# Designing a minibinder against a Flavobacteriales TRL-like protein

The target is a TRL-like family protein from a Flavobacteriales bacterium.

Target sequence: MKIFKRLTLLGASAFVLASCSITQPLAVTNNSLGDKTGSSKNTCIFAAPAATSGAGYIISSGICLNSKYGIVEAVEKAGITKVGAVDIKITNFGIFRTYELIVAGE

Starting minibinder: DGMERYKRVLERARRRIEEGGISREELVEILRELIPILEEMRSEDSSAPQLIKMAEGAIRNNFPEEMKKVIKIHELMV

The two are predicted to dock like this:
């Protein structure tokens, strides 16, 4: 019983760590943060660390669900015309990885 | 000044993109023109380091649609 509970706790802890999200600043401008927030999300399977695209988002090798992922998608969905800040949120869950660009602006 | 020159290049780029038929080489030239202006502006514009990285990446990848998106991102962030 003690070993089983410890293995279950270790497994649950590893699962939580593997599924944790990390949000990092990608860009900050001299514009106002404004009232609007937009996002663009991409979920990929078998993704490896990839170089940043020229459009300022992470491109991974693998199979991804959103071909329009990027800052432009995020601003268009929210009607943002001036960007104040961009963050990237990366969530890892097993063989899945989700990238989320979060844009604040006017 | 640097910001004024930067905005003039972006306005020219926007017009050329809207006209259609812009070549890959012209997109590269526009992005390469932006980079030295942004280098001069680093102390005045907190977004300059990231905008330079985006322009360099777009040139390296050499995809016209990505380069157009990067130019739009430069406009959104200035």
């Amino acid at each position: 019983m003690k070993i089983f509970k410890r293995l279950t706790l270790l497994g649950a802890s590893a699962f939580v760590l593997a599924s944790c999200s990390i949000t990092q600043p990608l860009a900050v401008t001299n514009n106002s943060l404004g009232d609007k927030t937009g996002s663009s999300k991409n979920t990929c399977i078998f993704a490896a660390p990839a170089a940043t695209s020229g459009a300022g988002y992470i491109i991974s090798s693998g199979i991804c669900l959103n071909s329009k992922y990027g800052i432009v998608e995020a601003v268009e969905k929210a009607g943002i015309t001036k960007v104040g800040a961009v963050d990237i949120k990366i969530t890892n869950f097993g063989i899945f990885r989700t990238y989320e660009l979060i844009v604040a602006g006017e | 000044d640097g910001m004024e020159r930067y905005k003039r290049v972006l306005e020219r780029a926007r017009r050329r993109i809207e006209e259609g038929g812009i070549s890959r080489e012209e997109l590269v030239e526009i992005l390469r023109e932006l980079i030295p202006i942004l280098e001069e502006m680093r102390s005045e514009d907190s977004s300059a380091p990231q905008l330079i990285k985006m322009a360099e990446g777009a040139i390296r990848n050499n995809f016209p649609e990505e380069m157009k998106k990067v130019i739009k991102i430069h406009e959104l962030m200035v």

All structures and binding effects described here are computed, with none measured.

## The binder's fourth helix and tail

The first trial puts glutamate in place of the binder's Lys69 and aspartate in place of its Ile73, and the modelled interaction gets much weaker. In the starting design, both lie against the target's Val72, and Ile73 also meets target Ala55 and Ile71. Carboxylates are probably poor partners for this nonpolar patch, though the trial cannot separate their effects. The starting design remains the template, the best design so far and the basis for the next trial.

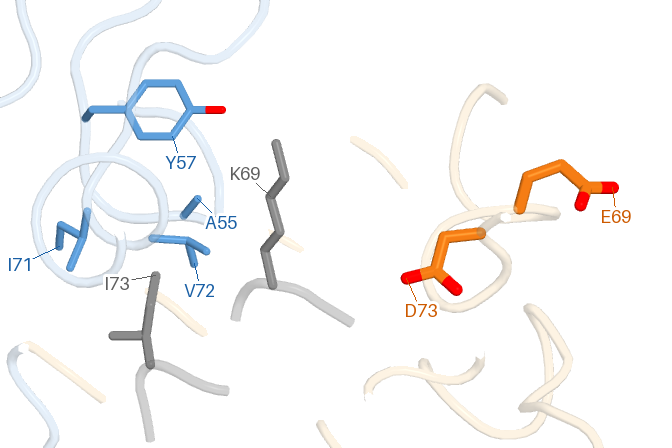
Binder Lys69 to glutamate and Ile73 to aspartate, overlaid on the template pose near target Ala55, Tyr57, Ile71 and Val72, with old side chains gray, new ones orange and target residues blue. Only one of the repeated predictions is pictured each time, with dashes for its possible hydrogen bonds; the text follows the consensus of the predictions, so the two can differ.

Trial 2 uses glutamate in place of Lys69 alone, and the calculation strongly disfavors it. Lysine can lay its long carbon chain against the target's Val72, whereas glutamate is shorter and oppositely charged. Either difference could matter, and this substitution is enough by itself to leave the model without a reliable complex.

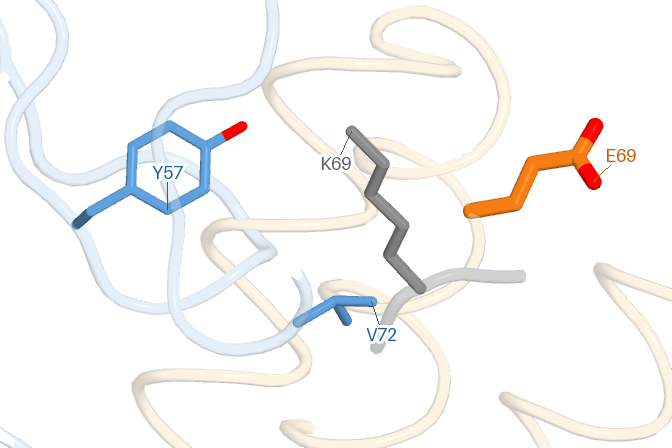
Glutamate at binder position 69, overlaid on the template pose near target Tyr57 and Val72.

With glutamine in place of Val78, the binder's last residue, trial 3 is far less likely to bind, by the model. Val78 makes a backbone hydrogen bond to the target's Lys82. Glutamine could in principle do the same, so the contacts do not explain the result. The template is unchanged.

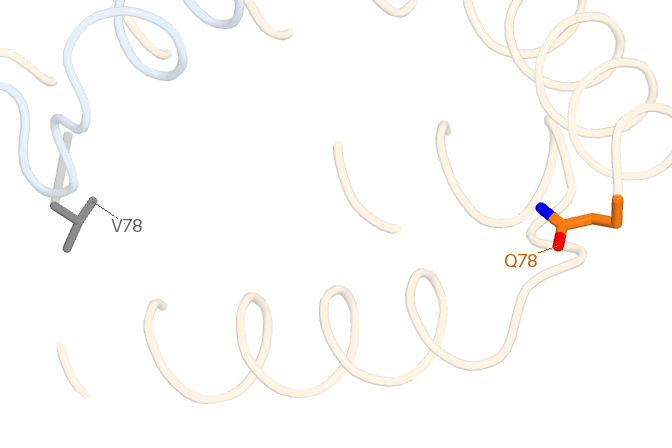
Glutamine in place of binder Val78, overlaid on the template pose.

## The third helix and the target's strand

Trial 4 places phenylalanine where the binder has Gln50, and the predicted effect is positive. Glutamine only grazes the target's strand residues Leu26 and Ala27. The aromatic ring rests against both and also reaches Ile71 on the target's helix. Covering this hydrophobic surface plausibly outweighs the contact lost between binder Ile73 and target Ala55. Phe50 joins the template.

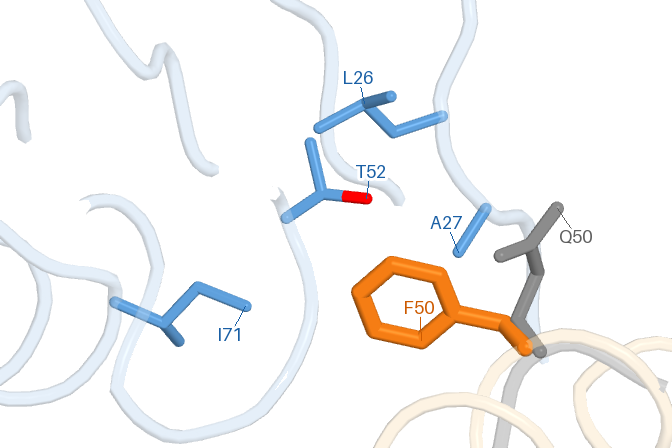
Phenylalanine in place of binder Gln50, with target Leu26, Ala27, Thr52 and Ile71.

Lysine in place of Ser47, in trial 5, leaves the modelled interaction about the same. Lysine keeps the contact with target Thr29 but loses the backbone hydrogen bond to target Val28, whose backbone now bonds to binder Ser46. Hydrogen bonds from binder Glu44 and Ser46 to target Asn30 also disappear, as does one from binder Glu75 to target Lys82. This network can apparently rearrange at little cost. Ser47 stays.

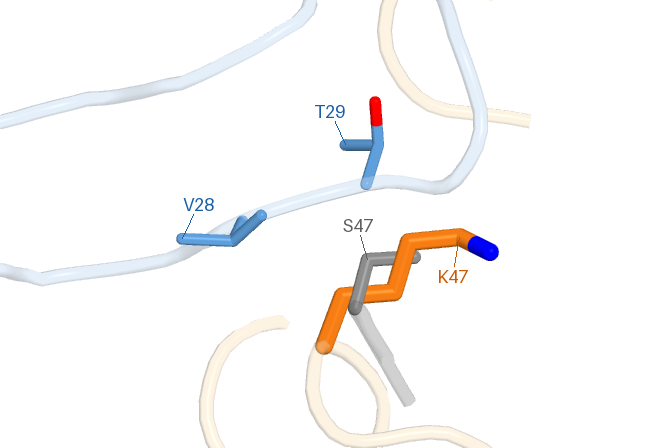
Lysine in place of binder Ser47, with target Val28 and Thr29.

## Across the third and fourth helices

Trial 6, with glutamate in place of Val70, is expected to be a much weaker binder. Val70 touches the target's Gly54 in the starting design but has no consistent partner in the current template, so lost contacts offer no explanation. One possibility is that a charge here disturbs the packing of the binder's own helices. The valine is retained.

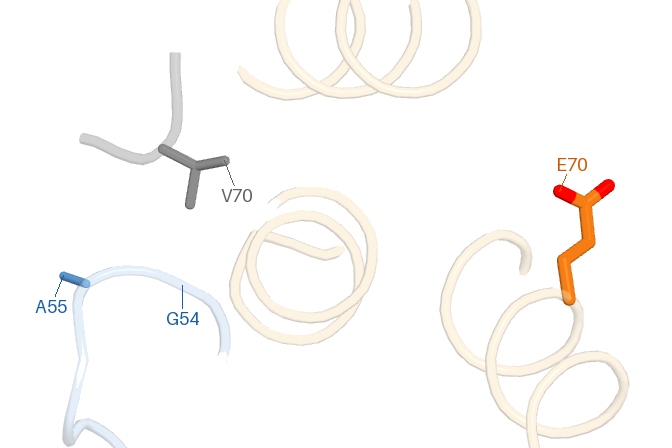
Glutamate in place of binder Val70, overlaid on the template pose near target Gly54 and Ala55.

Trial 7 combines valine in place of Phe50 with methionine in place of Lys69, and the predicted effect is strongly negative. Valine is probably too short to span the target's Leu26, Ala27 and Ile71 as the ring does, while methionine removes the charge from the side chain lying on target Val72. No dependable pose emerges, and either substitution could be responsible.

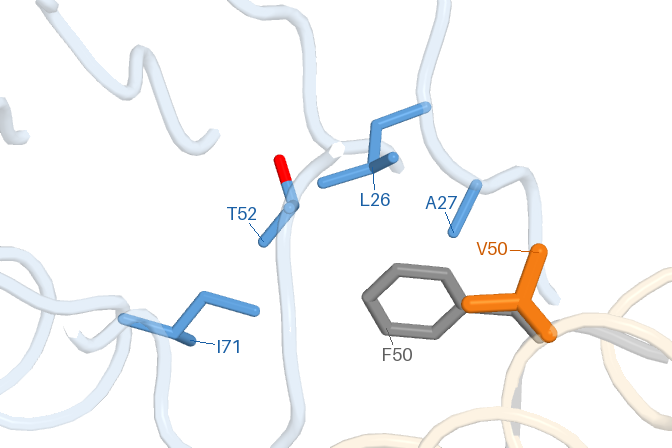
Valine in place of binder Phe50, with target Leu26, Ala27, Thr52 and Ile71.

In trial 8, valine in place of Phe50 comes with leucine in place of Met77. The modelled interaction again gets much weaker. Met77 fits against the target's Thr29 and Val83, and branched leucine may not follow the same path as flexible methionine. The valine shared with the previous trial is a suspect, but it is never tested alone. Neither pair is carried forward.

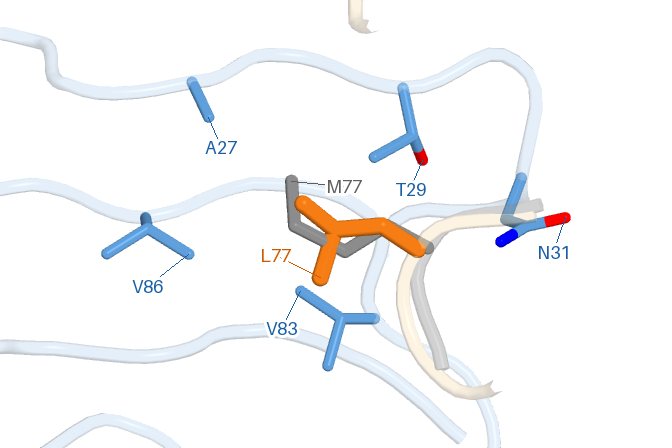
Leucine in place of binder Met77, with target Ala27, Thr29, Asn31, Val83 and Val86.

Glutamate in place of Phe50 and phenylalanine in place of Val70 make up trial 9, which is heavily disfavored by the calculation. The glutamate would bring a charge to the hydrophobic patch around target Leu26 and Ile71. The new ring, at a position with no regular target contact, might crowd the binder's own helices. Both explanations are tentative, and the template stands.

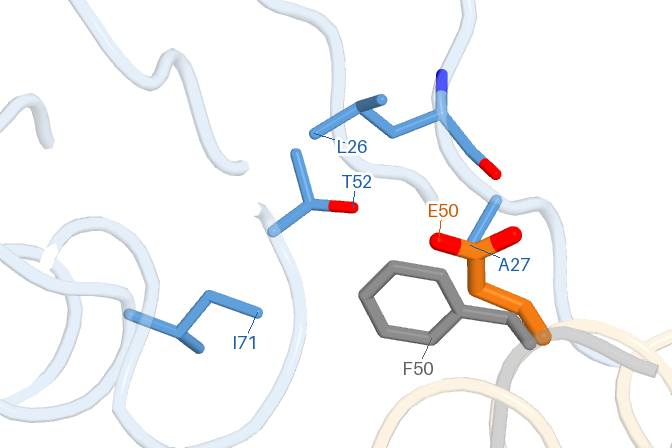
Glutamate in place of binder Phe50, overlaid on the template pose near target Leu26, Ala27, Thr52 and Ile71.

Trial 10 has glutamate in place of Leu76 and is much less likely to bind, by the model. Leu76 nestles against the target's Val75 and Thr81 while its backbone hydrogen-bonds to that of target Val83. A hydrophobic side chain probably helps hold this backbone pairing in position, a job that suits a water-loving carboxylate poorly. Leu76 stays.

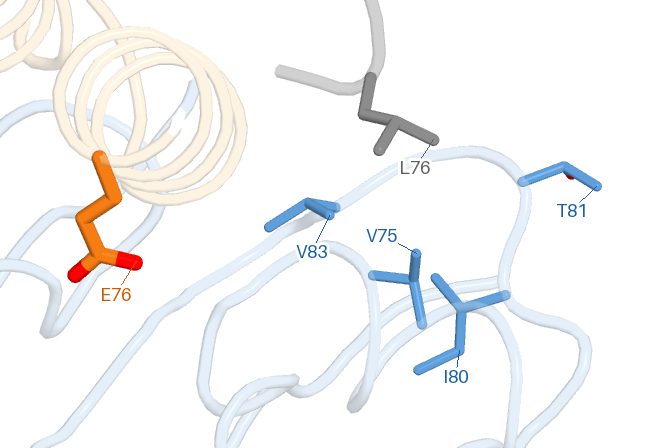
Glutamate in place of binder Leu76, overlaid on the template pose near target Val75, Ile80, Thr81 and Val83.

For tryptophan in place of Glu66, in trial 11, the predicted effect is large and negative. Glu66 only brushes the target's loop at Gly54 and Ala55, so there is little direct contact to lose. The bulky indole may simply not fit beside that loop, although the model gives no trustworthy pose in which to check. The substitution is dropped.

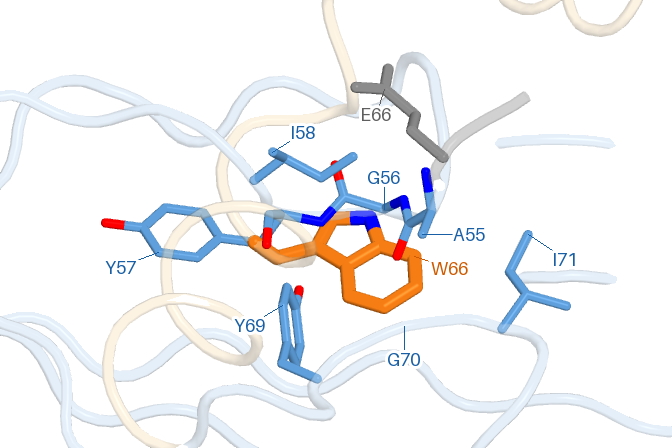
Tryptophan in place of binder Glu66, overlaid on the template pose near target Ala55, Gly56, Tyr57, Ile58, Tyr69, Gly70 and Ile71.

## The edges of the interface

Trial 12 introduces leucine in place of Asp45, and the modelled interaction gets stronger. Both residues make only glancing contact with the target's Asn30, so new packing does not account for the gain. Removing a negative charge or changing the shape of this binder loop might contribute. Leu45 becomes part of the template.

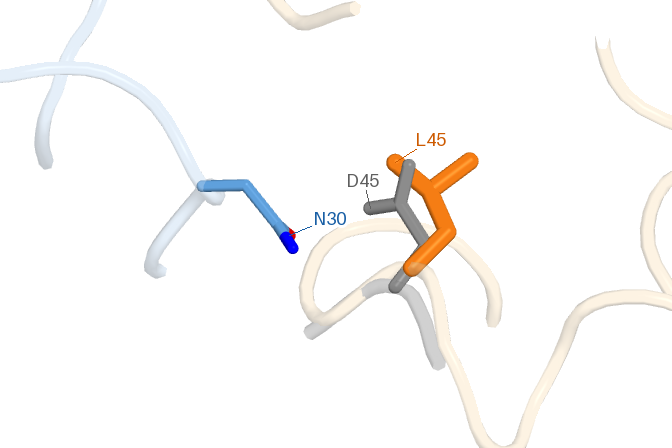
Leucine in place of binder Asp45, with target Asn30.

Trial 13 returns to glutamine in place of Val78, and this time the predicted effect is neutral. Valine now sits loosely by the target's Asn31 and Lys82, and the glutamine variant makes a backbone hydrogen bond to Asn31. The contrast with trial 3 suggests that a template carrying Phe50 and Leu45 is more tolerant of change at its tail. Val78 is kept.

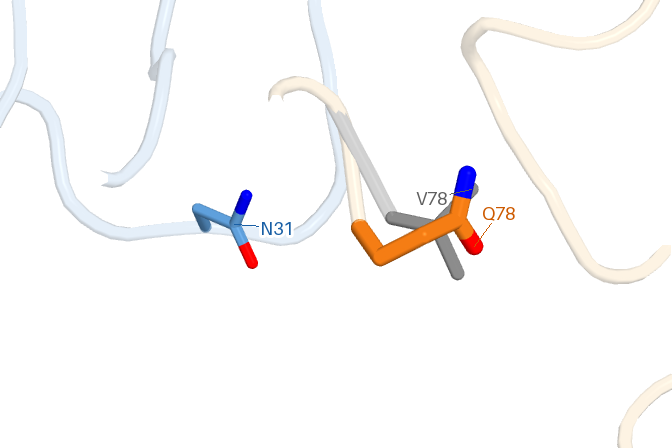
Glutamine in place of binder Val78, with target Asn31.

With threonine in place of Glu44, trial 14 is about as likely to bind as the template, by the model. The hydrogen bond to the target's Asn30 comes from the binder's backbone and survives the swap, which probably explains why the side chain matters little. Glu44 remains.

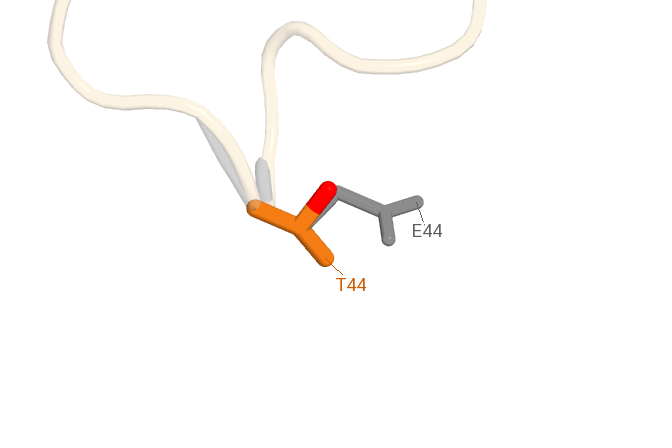
Threonine in place of binder Glu44.

Isoleucine in place of the binder's Lys72, in trial 15, is neither favored nor disfavored by the calculation. Each side chain just skims the target's Val72. Extra hydrophobicity seems to offer little when it does not bring closer packing, and the template keeps its lysine.

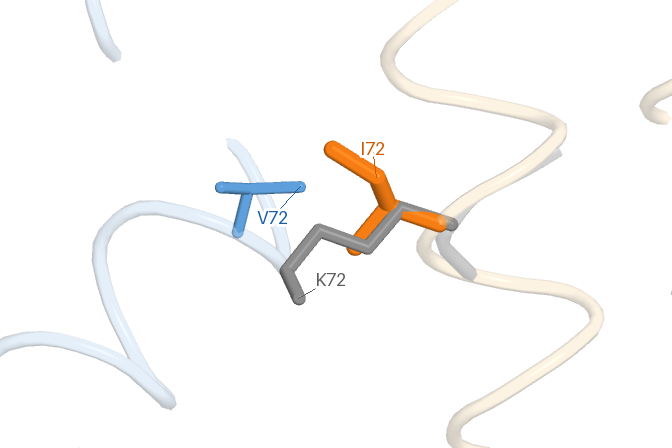
Isoleucine in place of binder Lys72, with target Val72.

## The binder loop beside target Asn30

Trial 16 sets glutamate in place of Ser46, and the modelled interaction holds steady. Serine lies against the target's Val28 and Thr29 and hydrogen-bonds to target Asn30 through both backbone and side chain. Glutamate keeps the packing and the backbone bond, and rests against Asn30 instead of making the side-chain bond. The exchange appears roughly even, and it is not adopted.

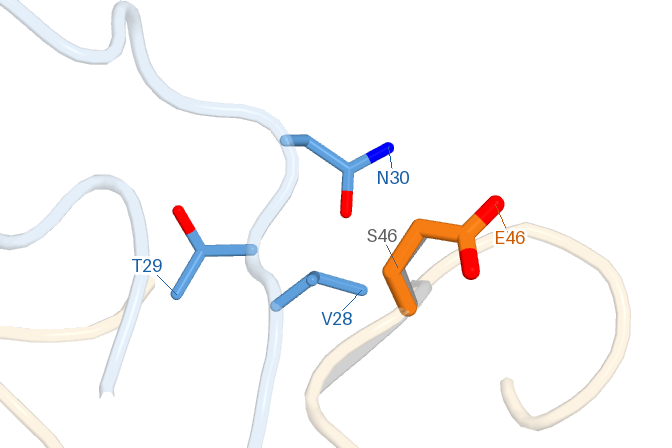
Glutamate in place of binder Ser46, with target Val28, Thr29 and Asn30.

Trial 17 pairs isoleucine in place of Ser46 with serine in place of the binder's Ala55, and is expected to be a stronger binder. Isoleucine lies along the target's Val28, Thr29 and Asn30 and keeps the backbone bond to Asn30, though binder Ser47 loses its backbone bond to Val28. Binder position 55 has no persistent target contact before or after.

Glutamate at position 46 reaches the same partners without a gain, so isoleucine's nonpolar surface may be what helps. A contribution from Ser55 cannot be excluded. Both substitutions enter the template.

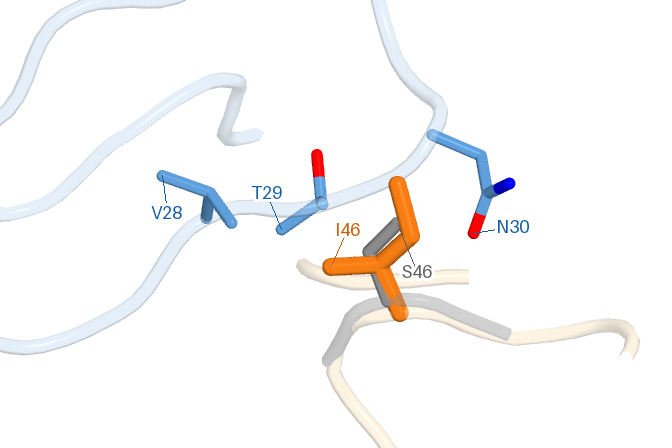
Isoleucine in place of binder Ser46, with target Val28, Thr29 and Asn30.

## Contacts along the target's helix

In trial 18, isoleucine in place of Phe50 accompanies threonine in place of Leu76, and the design is far less likely to bind, by the model. The template's Phe50 covers target Leu26, Ala27 and Ile71, while its Leu76 fits against target Val75, Thr81 and Val83. Both replacements are smaller and branch close to the backbone, which could cost packing and helix stability. Their effects cannot be told apart, and neither is kept.

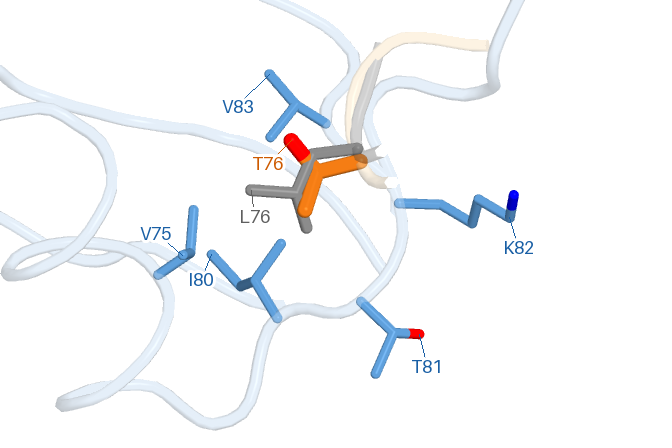
Threonine in place of binder Leu76, with target Val75, Ile80, Thr81, Lys82 and Val83.

Trial 19 tests methionine in place of Lys69 on its own, and the predicted effect is negative. Lysine now lies against both Tyr57 and Val72 of the target. Methionine loses Tyr57 and keeps only a light touch on Val72, and binder Glu66 gains packing and a hydrogen bond at target Ala55 without making up the difference. Together with the glutamate result, this suggests that lysine's reach, its positive charge or both are useful here. Lys69 stays.

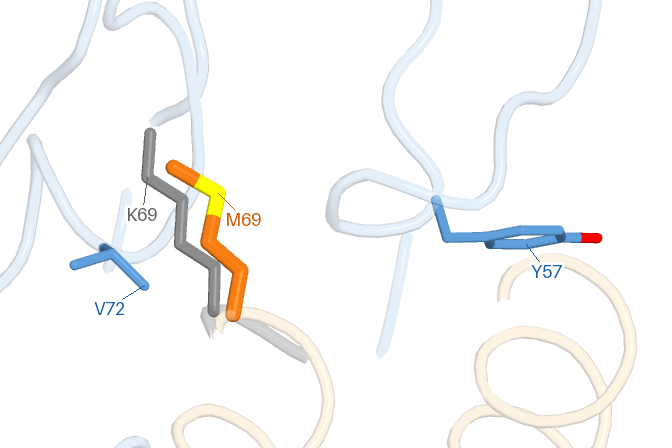
Methionine in place of binder Lys69, with target Tyr57 and Val72.

## The whole interface

The best design overall comes from trial 17. It carries leucine in place of Asp45, isoleucine in place of Ser46, phenylalanine in place of Gln50 and serine in place of Ala55. It is expected to be a much stronger binder than the starting design, and the model is confident of its interface.

Final minibinder: DGMERYKRVLERARRRIEEGGISREELVEILRELIPILEEMRSELISAPFLIKMSEGAIRNNFPEEMKKVIKIHELMV

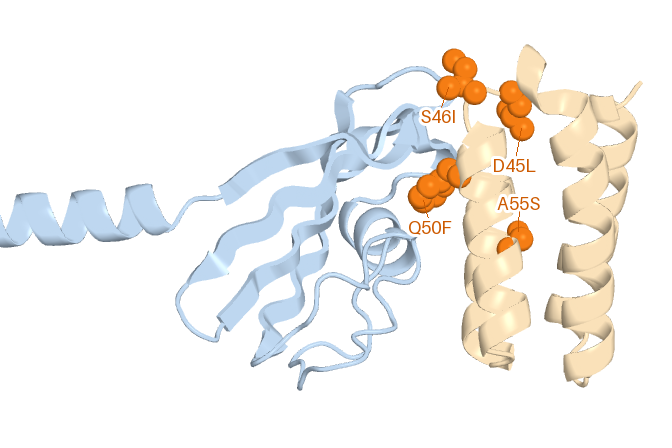
The final complex, with the target pale blue, the binder pale orange and side chains that differ from the start shown as orange spheres.

The predictions favor a binder that covers the target's nonpolar patches closely. An aromatic ring at binder position 50 bridges target Leu26, Ala27 and Ile71. On the fourth helix, hydrophobic Ile73 meets target Ile71 and Val72, Leu76 meets Val75, Thr81 and Val83, and Met77 meets Thr29 and Val83. Position 69 does best with lysine, stretched across target Tyr57 and Val72. Binder Met54 and Glu66 add contacts with target Gly54 and Tyr57, respectively.

Backbone hydrogen bonds tie binder positions 44 and 46 to target Asn30, position 75 to Lys82 and position 76 to Val83. In the binder's loop, the calculation favors leucine at 45, for reasons that remain unclear, and isoleucine at 46 when paired with Ser55. Positions 44, 47 and 72 tolerate the alternatives tried, while tolerance at 78 depends on the template.

The predictions argue against glutamate at binder positions 69, 70 and 76, methionine at 69 and tryptophan at 66. Valine, isoleucine or glutamate at 50, aspartate at 73, phenylalanine at 70, threonine at 76 and leucine at 77 also call for caution, though each is seen only alongside another substitution.